The binder covers a surface of Leucobacter cutinase made mostly of loops, where a patch of hydrophobic side chains lies among polar and acidic ones.

Target sequence: MITARGTGEPVGNQLVTPVARRIAEARPGEMLTVDLFYPADTDINEGGTEGVRRLIDQLNVQAEHCPDQRTILLGYSQGAFVIGDALADPKDRLIGETVGQLSPEARERVLAVVLYGDPRFAGGEPYDVGTFTEKVGGILPRRAGVLAPFADRIRDYCVKNDFVCQASDSLDEKGHVSYYRNGMQAEGAAFVIGRLGPRERR

Starting binder, a helical miniprotein of 83 residues: MNFKKLREKLKKAKSEESLEKIANEILEALKEYKKKSENFLYFLSLFQHLTFFVEKVLEAKGAYKALRKFKRKAKKYRKKLKQ

Here is the predicted structure of the unmutated complex.
């Protein structure tokens, strides 16, 4: 599992940490969890681009050297932005347009992607989950269909009062952090566990 | 404050002067919101994504002087947030 933290979140204590923990507990001894090493600061142009570069390089190297490993991607806020743009073709990115692309092998190894409070949230996608207003996107909405190759592997969680993924008339601080308490962490973990398939030793 | 309306105004603006003015309004609205905000991590997320939005709109419209000025102002305030 690769976790991408939101802005200002500490390594190892992020919104997606409980999600990763639930998945690992469901498959004891089967998960390697790594936090994406990137700044996660307020400078998206530099820090976000570094995040996209590192994620692409890591996935490409992993697919080349460990072709039997599949990858679970968990992201929150800026981390969701980084993951989504890394999966997109370079021309469809807002960050890391020149840092390279996933190899075909690396793309095939992506098992599941779970995103929360995604600033690139685009209404009307088949992987959108939550209480969102369909016509409303995030602060930086993605063009329709950009992530279509991964559509059956994504859950993009958004609640209508999270301005980051629902840039609407109202601003409510509770929305962007409500994922901690609204059950969507458990739902995202369950989606990943379902895609892992049956356990052989349980 | 109404960040949706400010974002719409920025997207509709045509002159570099009006683009610069609205970009500054967004930054000032963020500074005012910081005074009321009870969740610092949420504020940081809001700040970074809205300032990036402003930069992308200015860049797409070719307002490069306004873009450079906005980046400088945002960077200066960003440093204050770290203190």
């Amino acid at each position: 599992m690769i976790t991408a933290r939101g802005t200002g979140e500490p390594v190892g204590n992020q919104l997606v940490t409980p999600v990763a923990r639930r998945i690992a507990e469901a498959r004891p001894g089967e998960m390697l969890t790594v936090d994406l090493f990137y700044p996660a600061d307020t400078d998206i142009n530099e820090g976000g681009t570094e995040g996209v570069r590192r994620l692409i390089d890591q996935l490409n190297v992993q697919a080349e050297h460990c072709p039997d490993q599949r990858t679970i991607l968990l992201g929150y806020s800026q981390g969701a932005f980084v993951i989504g743009d890394a999966l997109a073709d370079p021309k469809d990115r807002l960050i890391g347009e020149t840092v390279g692309q996933l190899s075909p092998e690396a793309r095939e190894r992506v098992l599941a992607v779970v995103l929360y409070g995604d600033p690139r949230f685009a209404g009307g996608e088949p992987y959108d989950v939550g209480t969102f207003t369909e016509k409303v996107g995030g602060i930086l909405p993605r063009r329709a269909g950009v992530l279509a190759p991964f559509a059956d592997r994504i859950r993009d969680y958004c609640v209508k009062n999270d301005f980051v993924c629902q840039a609407s008339d109202s601003l409510d601080e509770k929305g962007h952090v409500s994922y901690y308490r609204n059950g969507m962490q458990a739902e995202g973990a369950a989606f990943v566990i379902g895609r892992l398939g049956p356990r052989e030793r349980r | 404050m109404n960040f949706k309306k400010l974002r719409e105004k920025l997207k509709k603006a045509k002159s570099e002067e009006s683009l610069e003015k609205i970009a500054n309004e967004i930054l000032e609205a963020l500074k005012e919101y910081k005074k009321k905000s009870e969740n610092f991590l949420y504020f940081l997320s809001l700040f970074q994504h809205l300032t990036f939005f402003v930069e992308k709109v200015l860049e797409a419209k070719g307002a490069y002087k306004a873009l450079r000025k906005f980046k400088r102002k945002a960077k200066k305030y960003r440093k204050k947030l770290k203190q």

All structures and binding outcomes here are computed, and none has been measured. Mutations are always in the binder and are made on the working design, the best one so far.

Q: What does R7→M/L50→I do to the starting binder?

A: Predicted binding is improved, and this becomes the working design. M7 gives up arginine's hydrogen bond to the backbone of target I139, but still touches that residue and reaches target F163. I50 keeps leucine's contact with I139 and loses F163. Methionine may suit this hydrophobic patch better than a charged residue, though either mutation could be responsible.

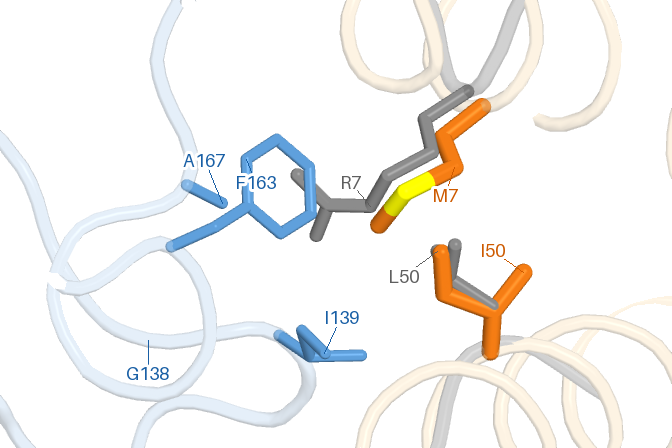
R7→M/L50→I near target I139 and F163, with old side chains in gray, new ones in orange and target residues in blue. In every panel, a dashed line is a polar contact in that particular model; the text counts only contacts that most of the models share.

Q: How does S45→Y/Q48→K fare?

A: It is predicted to be severely damaging. Y45 trades serine's hydrogen bonds to target S77 and H176 for packing against G6, T7, Y76 and H176. K48 adds hydrogen bonds to target Q78 and the A40 backbone. Despite these new contacts, the site may accommodate the extra bulk or charge poorly.

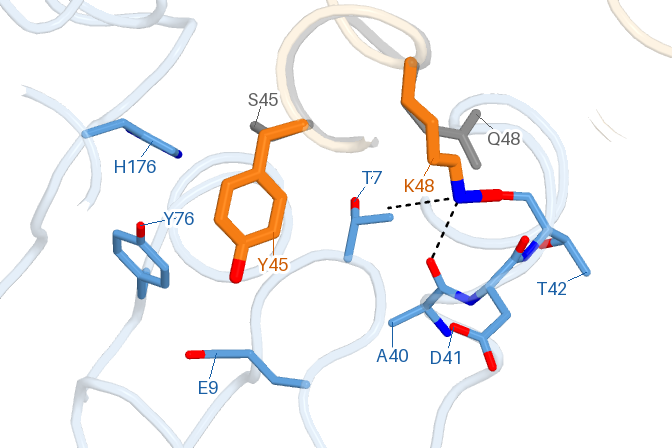
S45→Y/Q48→K with target T7, A40, Y76 and H176.

Q: What about Y33→Q/S37→D/F52→Q?

A: This design is predicted to bind more weakly. Binder positions 33 and 37 both lose hydrogen bonds to target E173. Q52 bonds to target N45 but lacks the ring's contacts with F81, L94 and I95. Either loss could matter.

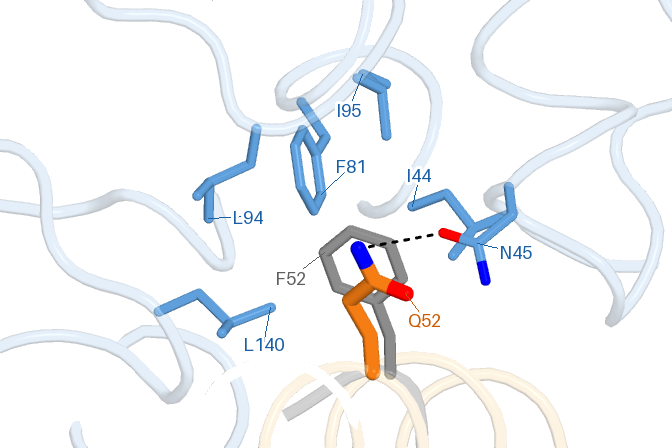
F52→Q among target N45, F81, L94 and I95.

Q: What follows from N2→P/H49→F/E55→Q?

A: Predicted binding is unchanged, so the working design stays. F49 retains histidine's contacts and adds target V164, while Q55 keeps the bond to target N45. Binder S45 loses its hydrogen bonds, perhaps offsetting the added packing.

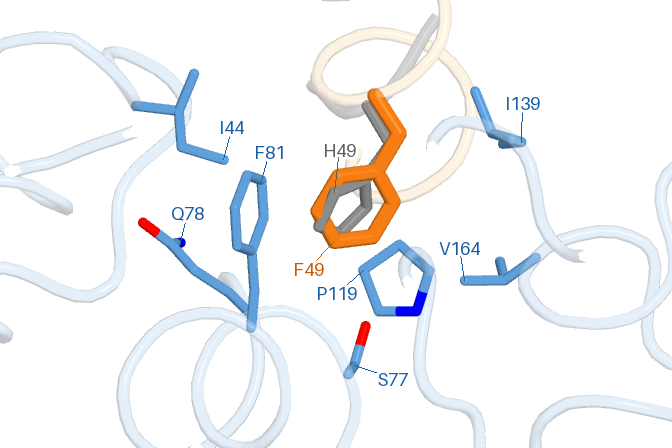
H49→F among target I44, F81, P119 and V164.

Q: Does N2→R/E38→R alter the picture?

A: It is expected to hurt. R2 makes no lasting contact, and R38 keeps the backbone hydrogen bond to target E173 while removing a nearby like charge. The contacts do not explain the decline.

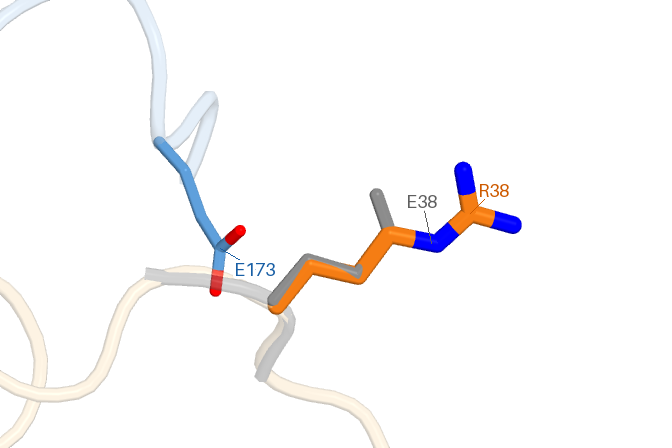
E38→R beside target E173.

Q: What happens with N39→W/E55→N/R78→Y?

A: Predicted binding is sharply reduced. W39 lies against target E173 and V177 but loses its backbone bond to E173. N55 lets go of target N45, and Y78 shifts from target D43 to T42. Binder F3 and M7 also leave target F163, so the cost may be spread across the interface.

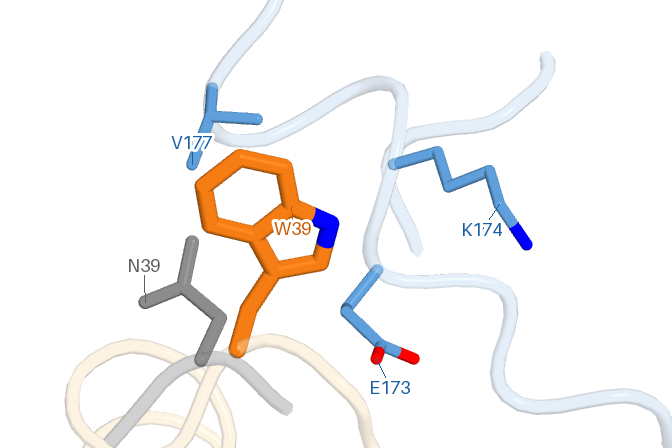
N39→W near target E173, K174 and V177.

Q: And L41→S/E55→T?

A: The pair is predicted to be tolerated, without gain. Binder position 41 loses its packing against target G8, and position 55 loses both its bond to target N45 and a like charge near D43. Neither original side chain appears essential.

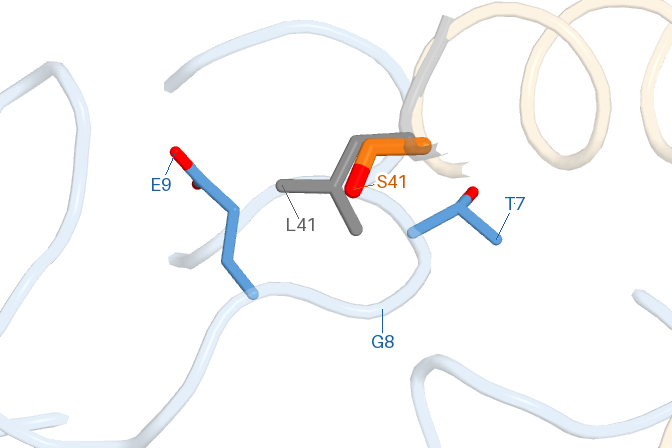
L41→S beside target T7, G8 and E9.

Q: What is the effect of K4→V/K56→W?

A: Weaker binding is predicted. V4 exchanges a hydrogen bond to the target A167 backbone for packing against A167 and F163, while binder M7 loses F163. W56 rests on target L94 and L140. The added hydrophobic contact may not repay what is lost.

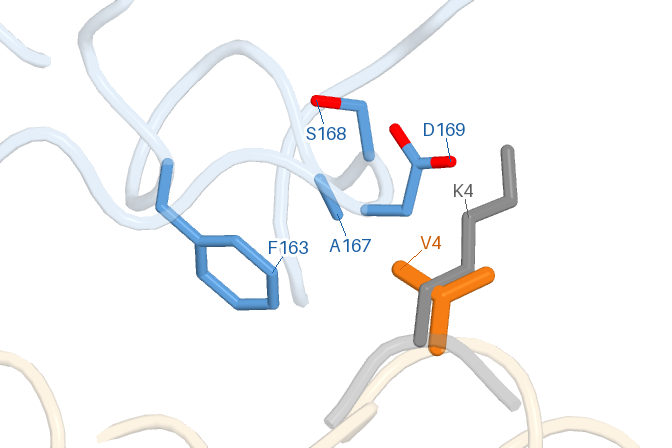
K4→V near target F163, A167 and S168.

Q: How does I50→V/F53→M compare?

A: Predicted binding is reduced. The shorter V50 only grazes target I139. M53 still meets target I139 and L140, but a flexible chain may cover them less well than a ring.

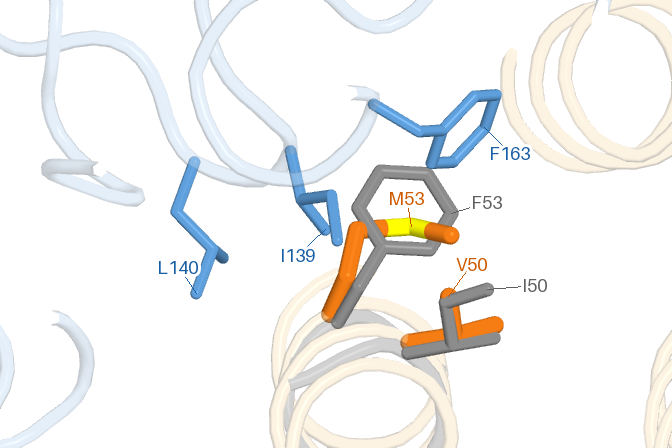
I50→V/F53→M with target I139, L140 and F163.

Q: What comes of Y42→F/Q48→G/H49→F?

A: This design is predicted to bind more tightly and becomes the working design. F42 adds target L171 to its contacts with E173 and H176. F49 adds target S77 and V164 in a largely hydrophobic pocket. G48 gives up glutamine's packing and its bond to the target T42 backbone, and binder S45 and E55 lose hydrogen bonds too. Better nonpolar fit plausibly outweighs these losses, but no single mutation can be credited, and H49→F brings no gain with its earlier partners.

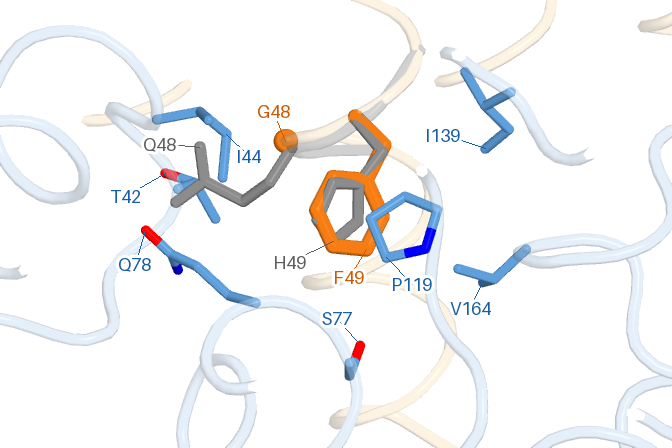
Q48→G/H49→F among target T42, I44, S77 and V164.

Q: Where does E38→D/F53→M lead?

A: It is predicted to be damaging. D38 keeps the backbone bond to target E173 but puts a like charge close to it. M53 gains target I139 as binder M7 loses it. Both designs with F53→M decline, which suggests a preference for the ring, although that mutation is never made alone.

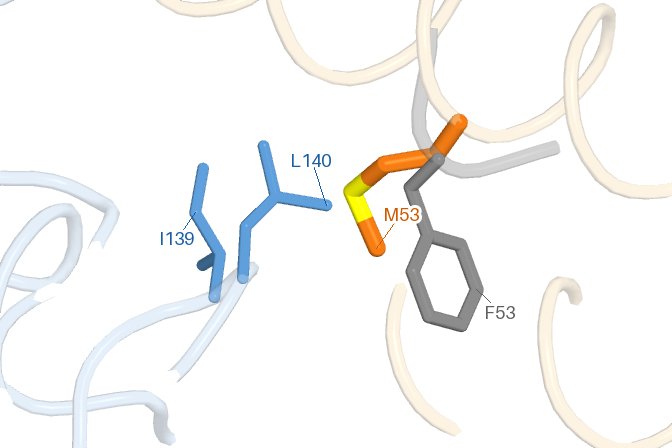
F53→M beside target I139 and L140.

Q: What does N39→G/F52→L/K65→R do?

A: Predicted binding stays level. L52 loses target L94 and I95 but holds I44, N45, F81 and L140, which may be enough. G39 preserves the backbone bond to target E173, and position 65 makes no stable contact either way.

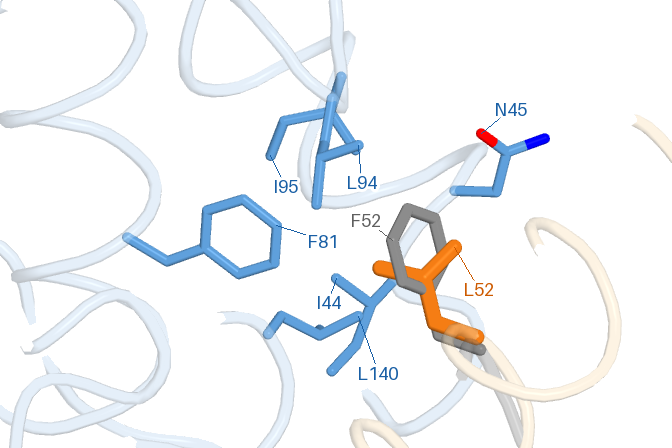
F52→L among target I44, F81, L94 and I95.

Q: How about K34→E/E38→K/F52→L?

A: It is expected neither to help nor to hurt. L52 again loses target L94 and I95, while binder K56 picks up L94. Position 34 stays off the interface, and K38 still bonds to target E173 through its backbone, an interaction that needs no particular charge.

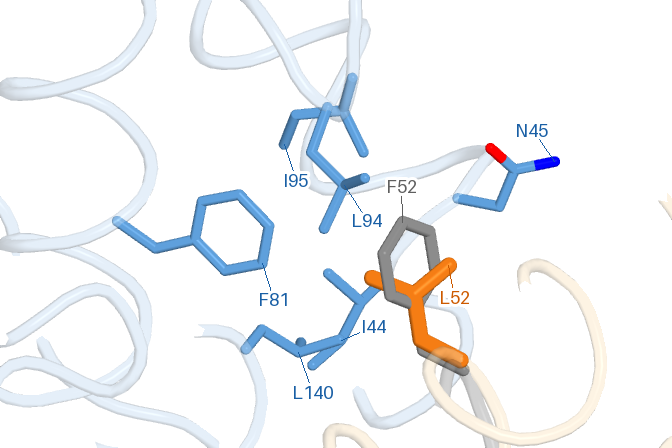
F52→L with target L94, I95 and L140.

Q: What results from K5→P/F42→M/F52→Y?

A: Predicted binding is reduced. Y52 keeps the ring's contacts and adds a bond to the target L94 backbone, but M42 loses target L171. Proline may also disturb the first helix, where binder F3 loses target F163.

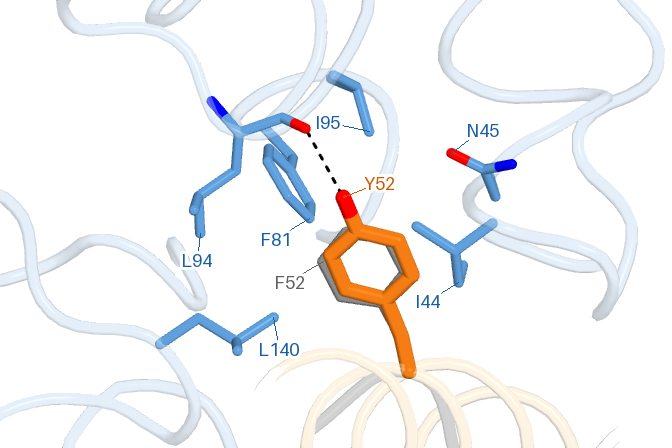
F52→Y near target F81, L94 and I95.

Q: Does Y33→F/N39→D make a difference?

A: Predicted binding is essentially unchanged. F33 stays against target L171 and E173 without tyrosine's hydrogen bond, suggesting that the hydroxyl is dispensable. D39 retains the backbone bond to E173.

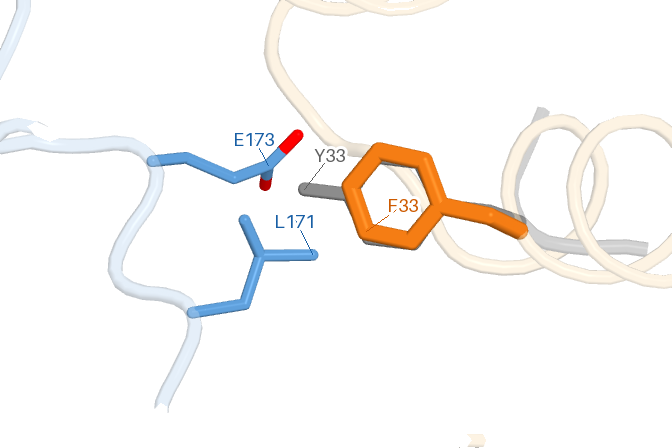
Y33→F beside target L171 and E173.

Q: How does L44→K/F52→L turn out?

A: It is predicted to be tolerated. K44 touches target T42 as leucine does, probably through its hydrocarbon stem. L52 sheds target L94 and I95, but new packing by binder F49, I50 and K56 may compensate.

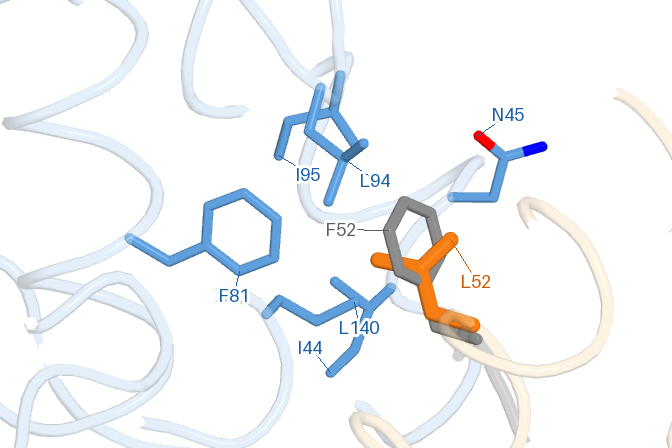
F52→L near target I44, L94 and L140.

Q: What about combining Y33→F/F52→L?

A: No real change in binding is predicted. The hydroxyl's bond to target E173 goes, as do position 52's contacts with target L94 and I95. The remaining packing at both sites seems sufficient.

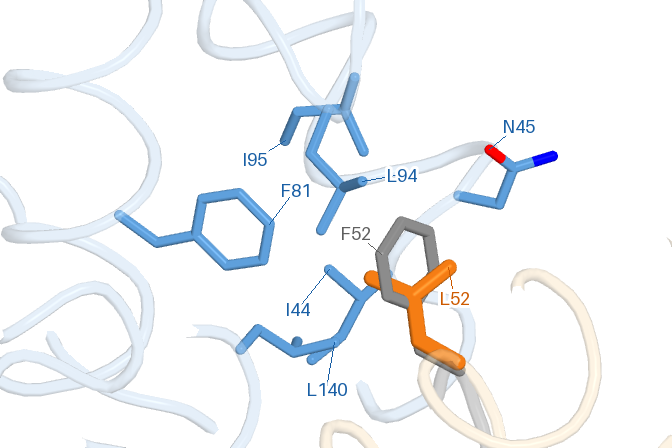
F52→L among target N45, F81 and I95.

Q: What happens with N39→K/F52→V/R78→M?

A: These mutations are predicted to be tolerated, and the working design stays. V52 holds only target I44 and L140. K39 and M78 still touch target E173 and T42, respectively, but without hydrogen bonds. New contacts from binder I50, E55 and K56 may make up the difference.

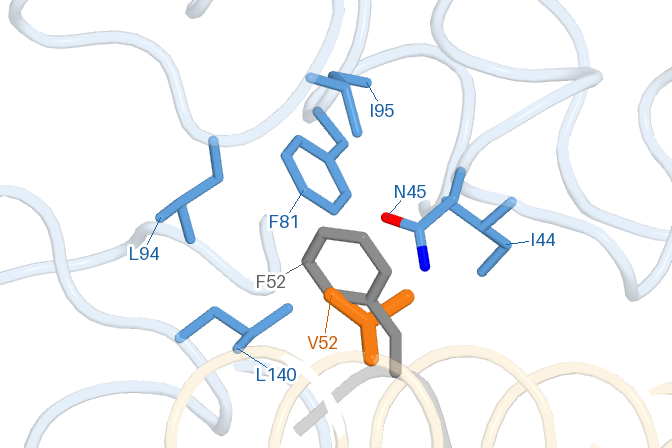
F52→V with target I44, F81 and L140.

The best design carries R7→M/Y42→F/Q48→G/H49→F/L50→I and is predicted to bind far more tightly than the starting binder.

Its sequence: MNFKKLMEKLKKAKSEESLEKIANEILEALKEYKKKSENFLFFLSLFGFITFFVEKVLEAKGAYKALRKFKRKAKKYRKKLKQ

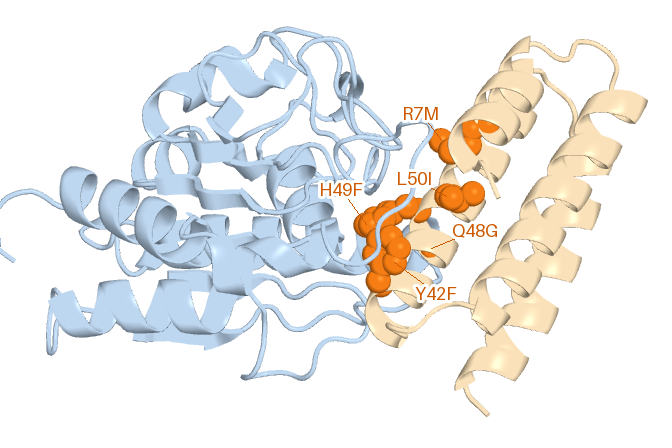
The final complex, with the target in pale blue, the binder in pale orange and side chains that differ from the start as orange spheres.

The predictions favor a hydrophobic face on the binder's third helix. F49 occupies the pocket around target I44, F81, P119, I139 and V164, F42 meets target L171 and H176, and F53 covers target L140. Position 52 accepts phenylalanine, leucine or valine. From the first helix, F3 covers target F163 and M7 covers I139, while an aromatic ring at 33 and the following loop engage target E173. Small residues at binder positions 45 and 48 fit this arrangement.

Since every design changes several residues, the cautions are inferences. The predictions argue against tyrosine at 45 paired with lysine at 48, the N39→W/E55→N/R78→Y combination, glutamine at 52, proline in the first helix, and methionine in place of the rings at 42 or 53. They favor preserving the hydrophobic fit over simply adding bulk or hydrogen bonds.